A binder for this site on a DUF3592 domain-containing protein had to cover exposed hydrophobic side chains while accommodating the acidic and basic residues among them. The binder here was a nanobody, numbered sequentially along its chain, as was the target. All structures and binding effects were calculated and would need confirming at the bench.

Target sequence: MAGIFLVDSIRLWLHRRNRQKKLQLAQSWPVIAAEVNHWAVVQADEEANAFGVPFQIEAGFHFRLNGEYYGGYFRSVALAGGEAERLAKGTPIVNVRYNPANPDAVAVLAEDNTSSLPFKVFSS

Starting nanobody, the first lead: QVQLQESGGGLVQAGGSLRLSCAGSGRTDILDFMAWFRQAPGKEREFVSSIVLFSDETVYRDSVKGRFTIARDNAANAVYLQMNSLKPEDTAVYYCAALDDEESETYWGQGTQVTVSS

The two are predicted to dock like this:
Amino acid sequence: MAGIFLVDSIRLWLHRRNRQKKLQLAQSWPVIAAEVNHWAVVQADEEANAFGVPFQIEAGFHFRLNGEYYGGYFRSVALAGGEAERLAKGTPIVNVRYNPANPDAVAVLAEDNTSSLPFKVFSS
Amino acid sequence: QVQLQESGGGLVQAGGSLRLSCAGSGRTDILDFMAWFRQAPGKEREFVSSIVLFSDETVYRDSVKGRFTIARDNAANAVYLQMNSLKPEDTAVYYCAALDDEESETYWGQGTQVTVSS
């Protein structure tokens, strides 16, 4: 039991660290406007649910760079009841950072999207 | 990285009012939500109210709607809970909490006692 818990904690810690490292690198990446092309409403995690904000929006986007298509996904921060369904619509623009050496590597930062979306972006 | 400090608890008669305050210090820019929870003796901690820091949208447990108001003080990185029409069943230790949603990390204050007498 304890060994299984420790392995899961290490895996979670590594995923969080790798995300943070990517976001630090992405601070230097160029920004491009991408089109949101689909939406889903998903459940937020237990911590957010306990704060009375049980839902998130998950969205997909794409952009073109030198004739090639690239894309990815992002999520909103957690939202109150009904809010996610109310806000998950249209085809807005999301600002995306991409690694110019490898544009399959993308990041969506909250600081880049304060006015582009009707909700706060969960940076990823 | 984030410290939360509650104040404003005390003893009040039923029907009275109290205002709780919670001041945040440290890396408060990472926080997405702040909330009040409470715990009565022998009971589990329960949600009271929360505020979304991005939008100021508020959520309340049903039993406090219309009596309690959560709001934030933009100048002080603080939130407060205005508690009106207090009832003996509101007696509890009240905890301030904050959530960094991106890291799924909850920060807690030390708690402040609210006692409502008949």

Engineered into the starting nanobody, Val59 to Thr and Ala98 to Leu greatly loosened predicted binding. Val59 in CDR2 had grazed the target's Gly52 and Ala80, and Ala98 in CDR3 its Phe51. No reliable pose emerged, and such light contacts did not explain why.

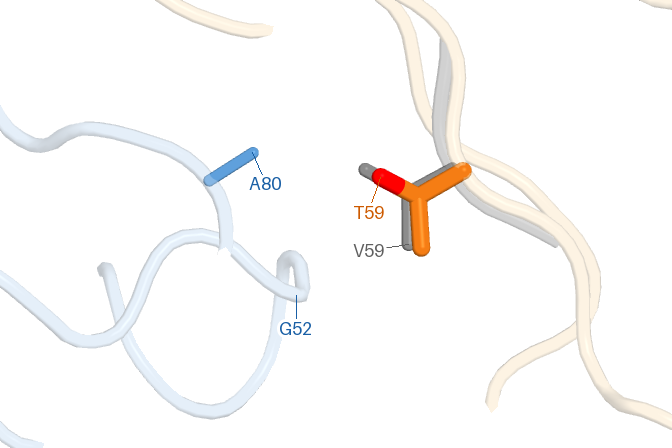
Val59 to Thr is overlaid on the earlier pose near target Gly52 and Ala80, with the old side chain gray, the new one orange and target residues blue. In every panel, a dashed line is a polar contact in that particular model; only those that persist from model to model count as bonds in the text.

The Ser104 to Pro variant was expected to bind far less tightly than the current lead. This CDR3 serine had hydrogen-bonded to the target's Asp45. Proline lacks the hydroxyl and restricts the backbone, either of which might explain why no convincing complex formed in this background.

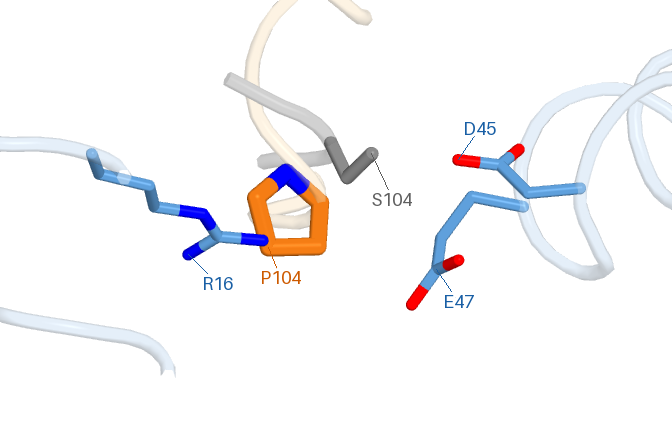
Ser104 to Pro is overlaid on the earlier pose beside target Arg16, Asp45 and Glu47.

Phe33 to Met, Phe54 to Gly and Asp101 to Asn were tried together, and modelled binding dropped. Met33 in CDR1 kept the target's Phe51 and Val53 but lost Ala78, while Gly54 in CDR2 gave up packing against target Phe119 and Lys120. Asn101 in CDR3 removed a like-charge approach to target Asp45, but the lost packing probably mattered more.

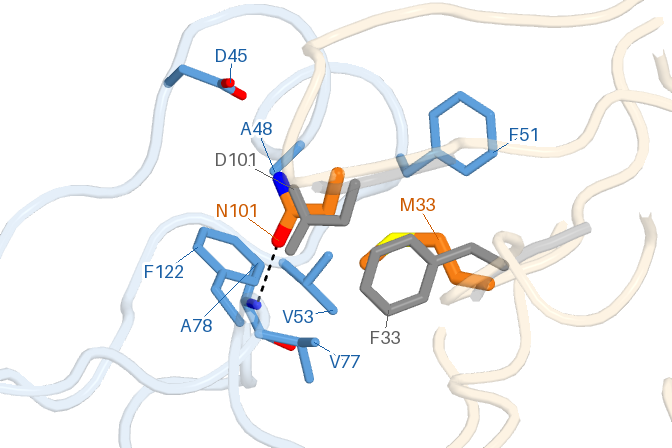
Asp101 to Asn and Phe33 to Met are shown with target Asp45, Phe51, Val53 and Ala78.

With Ser50 to Asp and Glu102 to Asn, binding was predicted to be severely compromised. Ser50 in CDR2 had hydrogen-bonded to the backbone of target Phe51, and Glu102 in CDR3 had engaged target Arg19, Phe122 and Ser123. The variant found no dependable pose, perhaps because of a charge buried near that Phe51 or asparagine's shorter reach.

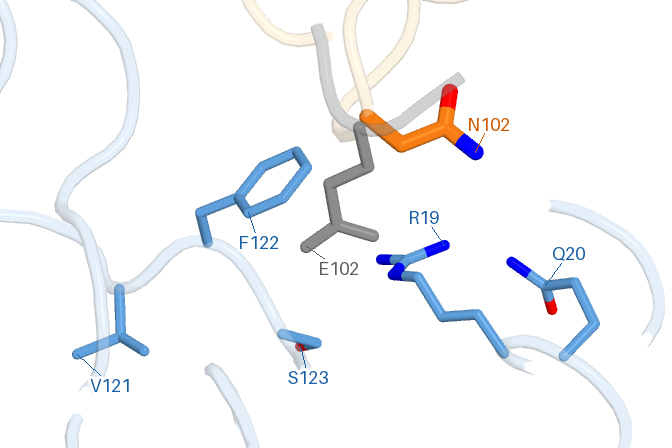
Glu102 to Asn is overlaid on the earlier pose near target Arg19, Phe122 and Ser123.

The Ser55 to Asn variant's computed affinity was about maintained. This CDR2 serine had made no stable contact and asparagine only brushed the target's Pro118, consistent with a position at the rim. The current lead stayed.

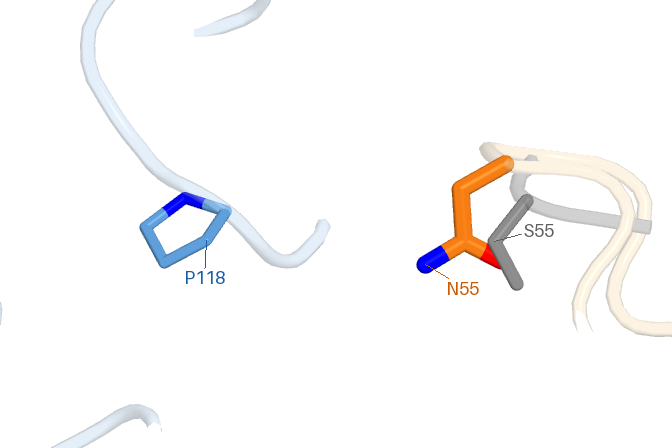
Ser55 to Asn is shown beside target Pro118.

The model said Phe54 to Glu with Thr106 to Met greatly weakened the interface. Phe54 had rested on the target's Phe119 and Lys120, and Thr106 in CDR3 on its Phe51. No pose was trustworthy, possibly because a carboxylate could not replace the ring's nonpolar surface or because methionine crowded its neighbours.

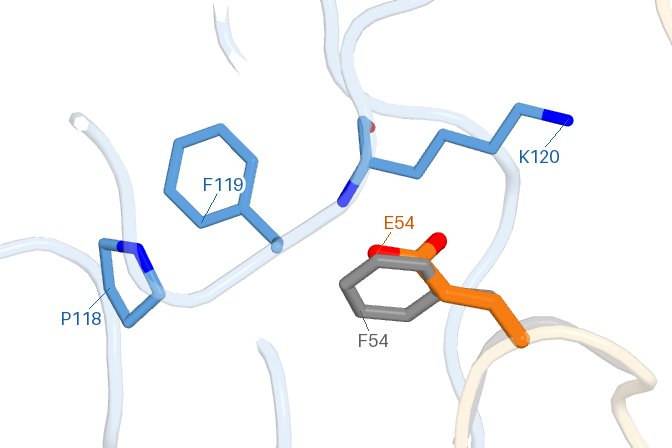
Phe54 to Glu is overlaid on the earlier pose near target Phe119 and Lys120.

Built into the current lead, Val59 to Ser and Ser104 to Asn sharply loosened predicted binding. They altered the light contact with target Gly52 and Ala80 and the hydrogen-bond partner of target Asp45. Without a settled pose, their effects could not be separated.

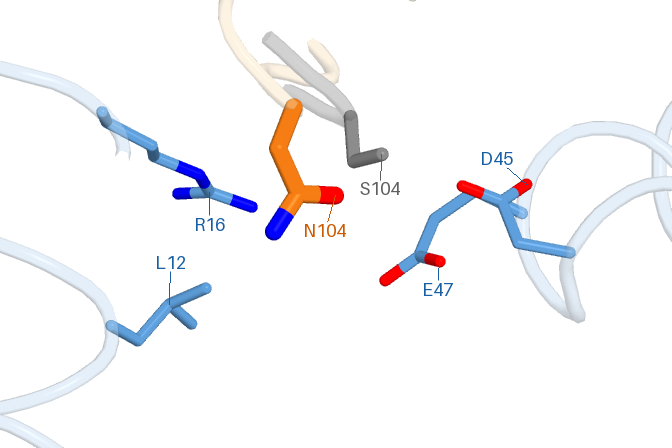
Ser104 to Asn is overlaid on the earlier pose near target Arg16, Asp45 and Glu47.

The variant with Asp32 to Val and Glu57 to Ile was expected to bind much less tightly, and had no credible pose. Asp32 in CDR1 had packed against target Val77 and formed a salt bridge with target Lys120. Losing that pairing may have outweighed removing the CDR2 charge of Glu57 from beside target Glu83.

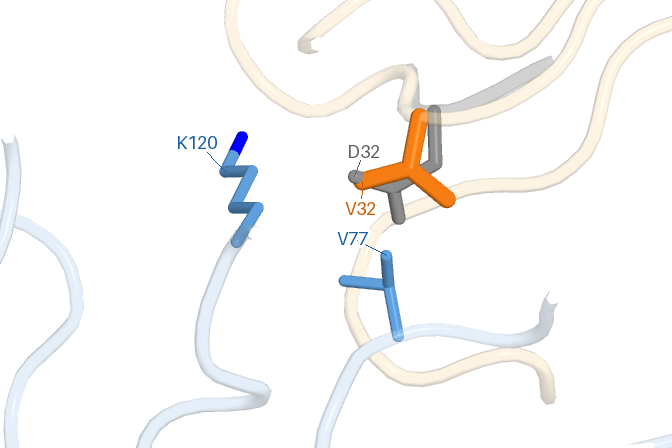
Asp32 to Val is shown with target Val77 and Lys120.

Ala35 to Ile and Glu103 to Leu were tried, and modelled binding fell steeply, leaving the pose uncertain. Ala35 in CDR1 had lain against target Phe51, where a branched side chain might not fit. Glu103 in CDR3 had formed a salt bridge with target Arg19, which leucine could not supply.

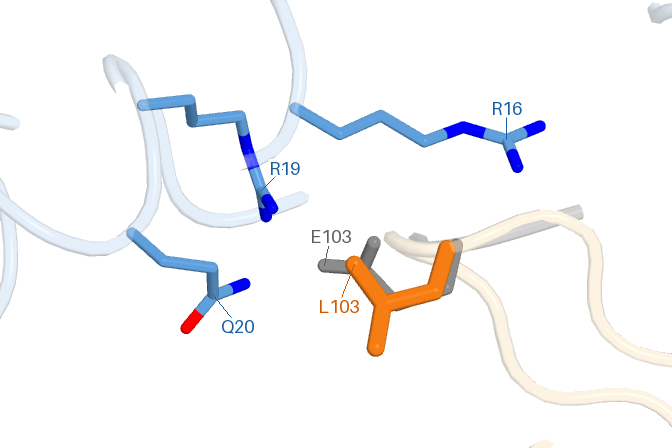
Glu103 to Leu is overlaid on the earlier pose near target Arg16 and Arg19.

With Phe33 to His and Glu57 to Ala, binding was predicted to improve. His33 kept the packing on target Phe51, Val53 and Ala78, and added a hydrogen bond to the Ala78 backbone. Ala57 removed the like charge beside target Glu83, which now hydrogen-bonded to the binder's Ser55. Either change could have helped, and both entered the current lead.

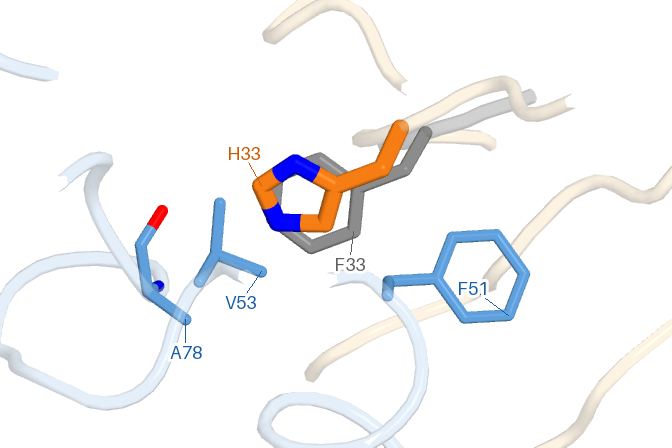
Phe33 to His is shown with target Phe51, Val53 and Ala78.

Computed affinity decreased greatly with Asp32 to Gly, Val59 to Asp and Leu99 to Phe, and no reliable pose remained. The design removed the acid paired with target Lys120 and put a charge where valine had packed on target Gly52. It also enlarged the CDR3 leucine fitted against target Glu47, Ala48 and Phe51. Any of these could have been responsible.

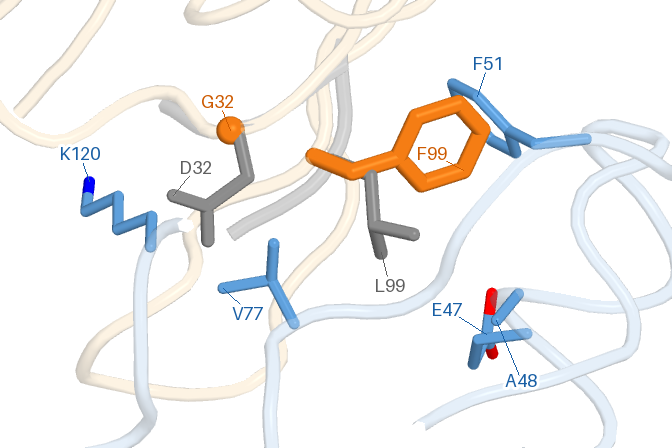
Leu99 to Phe and Asp32 to Gly are overlaid on the earlier pose near target Glu47, Phe51 and Lys120.

The model said Glu102 to Gln strengthened the interface. Like the glutamate, glutamine packed on target Phe122 and hydrogen-bonded to the backbone of target Ser123, while the binder's Glu105 gained a salt bridge with target Arg16. A neutral amide may have made the same contacts at a lower cost in shedding water. Gln102 joined the current lead.

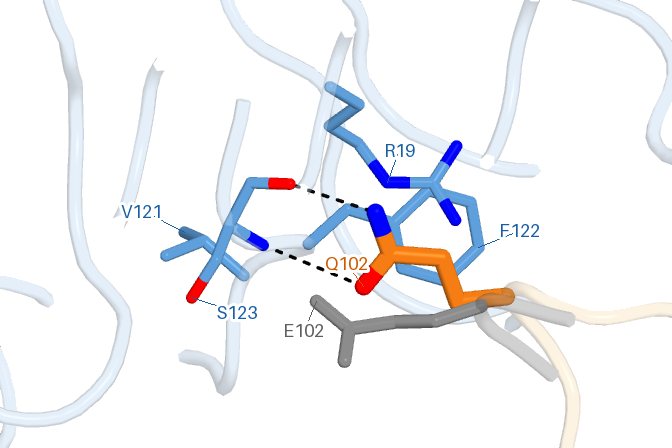
Glu102 to Gln is shown with target Arg19, Phe122 and Ser123.

Introduced into the current lead, Asp29 to Met, Ala98 to Val and Leu99 to Ile loosened predicted binding. Met29 in CDR1 lost a faint contact with target Lys120, and Val98 still only grazed target Phe51. Ile99 lost target Ala48 and the binder's His33 slipped off target Phe51, suggesting a poorer fit despite new contacts elsewhere.

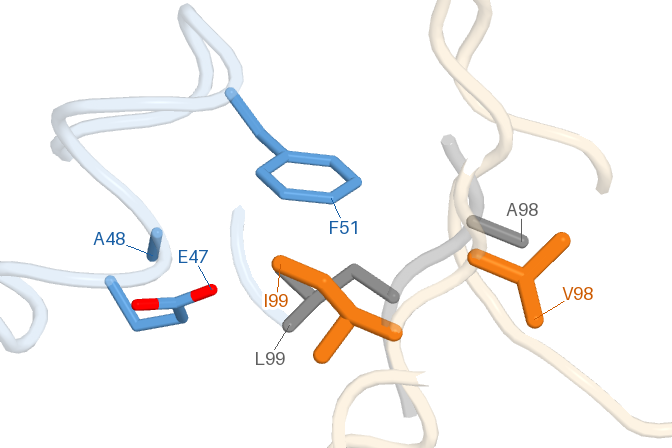
Leu99 to Ile and Ala98 to Val are shown with target Glu47, Ala48 and Phe51.

The variant with Ser55 to Asn, Asp101 to Glu and Ser104 to Pro was expected to bind more tightly. Asn55 kept the hydrogen bond to target Glu83. The longer Glu101 added packing on target Val77 and Ala78, kept its bond to the Ala78 backbone and no longer sat close to target Asp45. Pro104 gave up the bond to that aspartate, and the binder's His33 hydrogen bond and salt bridges to target Arg16 and Arg19 also disappeared. All three changes entered the current lead. Proline had fared badly alone, so its effect apparently depended on the surrounding sequence.

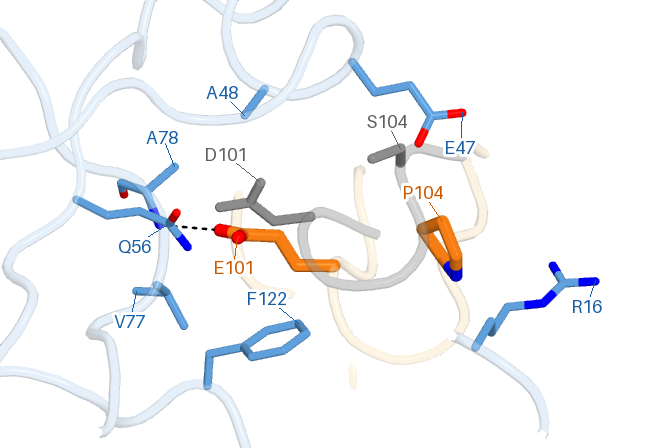
Asp101 to Glu and Ser104 to Pro are shown with target Arg16, Glu47, Val77, Ala78 and Phe122.

Asp32 to Leu, Asn55 to Phe and Val59 to Phe were tried, and modelled binding plunged, with no convincing pose. The new hydrophobic side chains could not reproduce the salt bridge to target Lys120 or the hydrogen bond to target Glu83. Phe59 may also have been too large beside target Gly52 and Ala80.

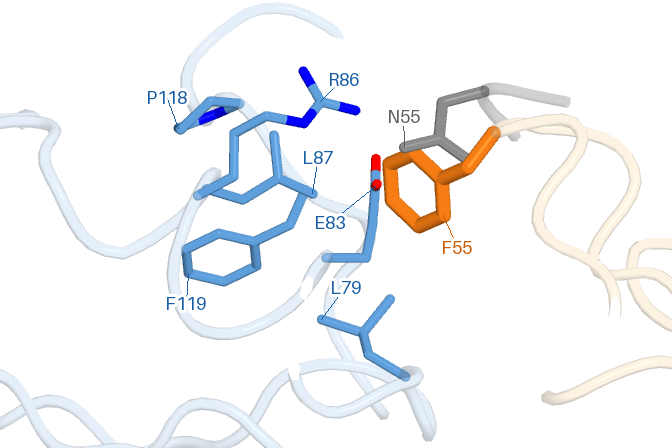
Asn55 to Phe is shown with target Leu79, Glu83, Arg86 and Leu87.

With Ala35 to Gly, Phe54 to Leu and Val59 to Ile, binding was predicted to suffer. Gly35 scarcely reached target Phe51, Leu54 kept target Phe119 and Lys120 but lost Val77 and Leu79, and Ile59 lost target Ala80. The binder's Asn55 also let go of target Glu83. Thinner packing was the likely cost.

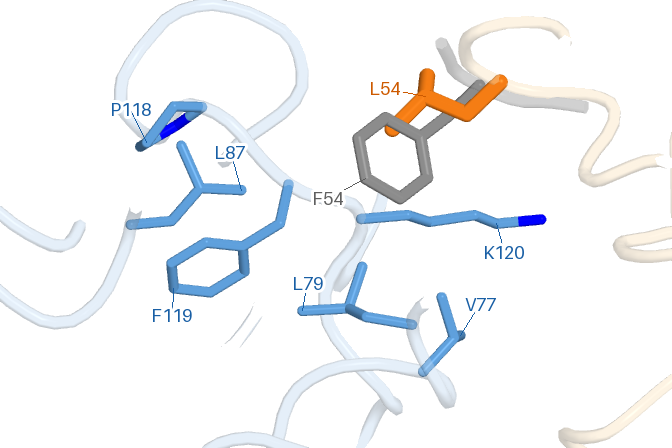
Phe54 to Leu is shown with target Val77, Leu79, Phe119 and Lys120.

The Gln102 to Glu variant's computed affinity decreased. Glutamate formed a salt bridge with target Arg19, but stopped packing on target Ser123, and the binder's Phe54 lost target Val77 and Leu79. This reversal again favoured the amide, suggesting that the ion pair did not repay the cost of the charge.

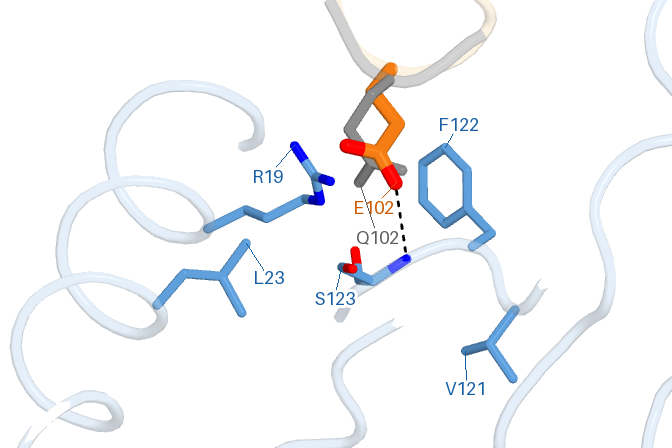
Gln102 to Glu is shown with target Arg19, Phe122 and Ser123.

The model said Asp29 to Glu, Phe54 to Tyr and Ala97 to Val weakened the interface. Tyr54 kept the phenylalanine's partners and Val97 in CDR3 still met target Phe51, while Glu29 lost its slight touch on target Lys120. The binder's His33, Ala57 and Val59 lost packing on target Ala78, Glu83 and Ala80 respectively, so added bulk may have shifted the fit.

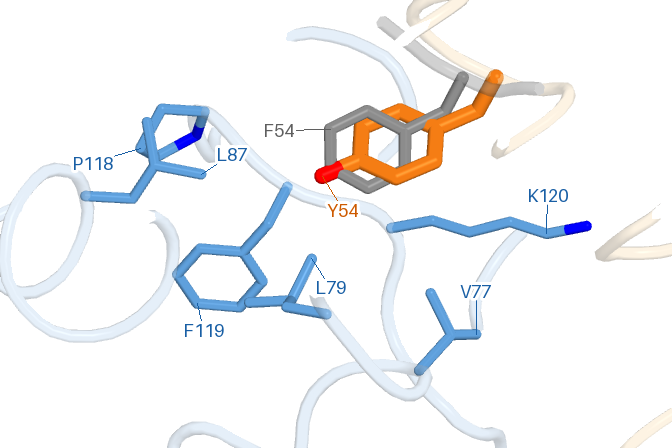
Phe54 to Tyr is shown with target Val77, Leu79, Phe119 and Lys120.

The best design overall carried Phe33 to His, Ser55 to Asn, Glu57 to Ala, Asp101 to Glu, Glu102 to Gln and Ser104 to Pro. It had a confidently modelled interface and was predicted to bind far better than the starting nanobody.

Final sequence: QVQLQESGGGLVQAGGSLRLSCAGSGRTDILDHMAWFRQAPGKEREFVSSIVLFNDATVYRDSVKGRFTIARDNAANAVYLQMNSLKPEDTAVYYCAALDEQEPETYWGQGTQVTVSS

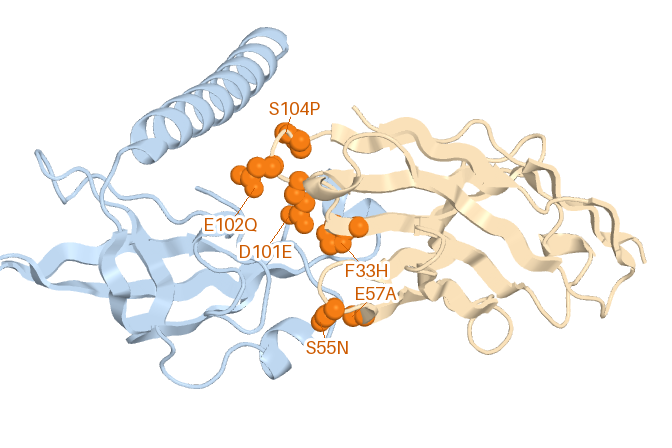
The whole final complex is shown with the target pale blue, the binder pale orange and side chains that differ from the start as orange spheres.

The predictions favoured a close-fitting pocket around target Phe51, built from the binder's His33, Ala35, Phe37, Phe47, Ala97, Leu99 and Thr106, with Ser50 bonding to the target backbone. They also favoured the binder's Phe54 across target Val77, Leu79, Phe119 and Lys120, an acid at binder position 32 for that lysine, and a compact valine at 59. Near target Glu83, the preferred pairing was a hydrogen-bond donor at binder position 55 and a small neutral residue at 57. In CDR3, the best design used glutamate at 101 to reach target Val77 and Ala78, and glutamine at 102 against target Phe122 and Ser123.

The preference for glutamine over glutamate at 102 was the clearest, having been tested alone in both directions. Designs that resized the small or aliphatic pocket residues, or replaced the binder's Asp32, Phe54 or Val59, all fared worse, although those changes always came with others. The predictions argued for avoiding them, and against assuming that an extra salt bridge would help or that Pro104 would suit another background.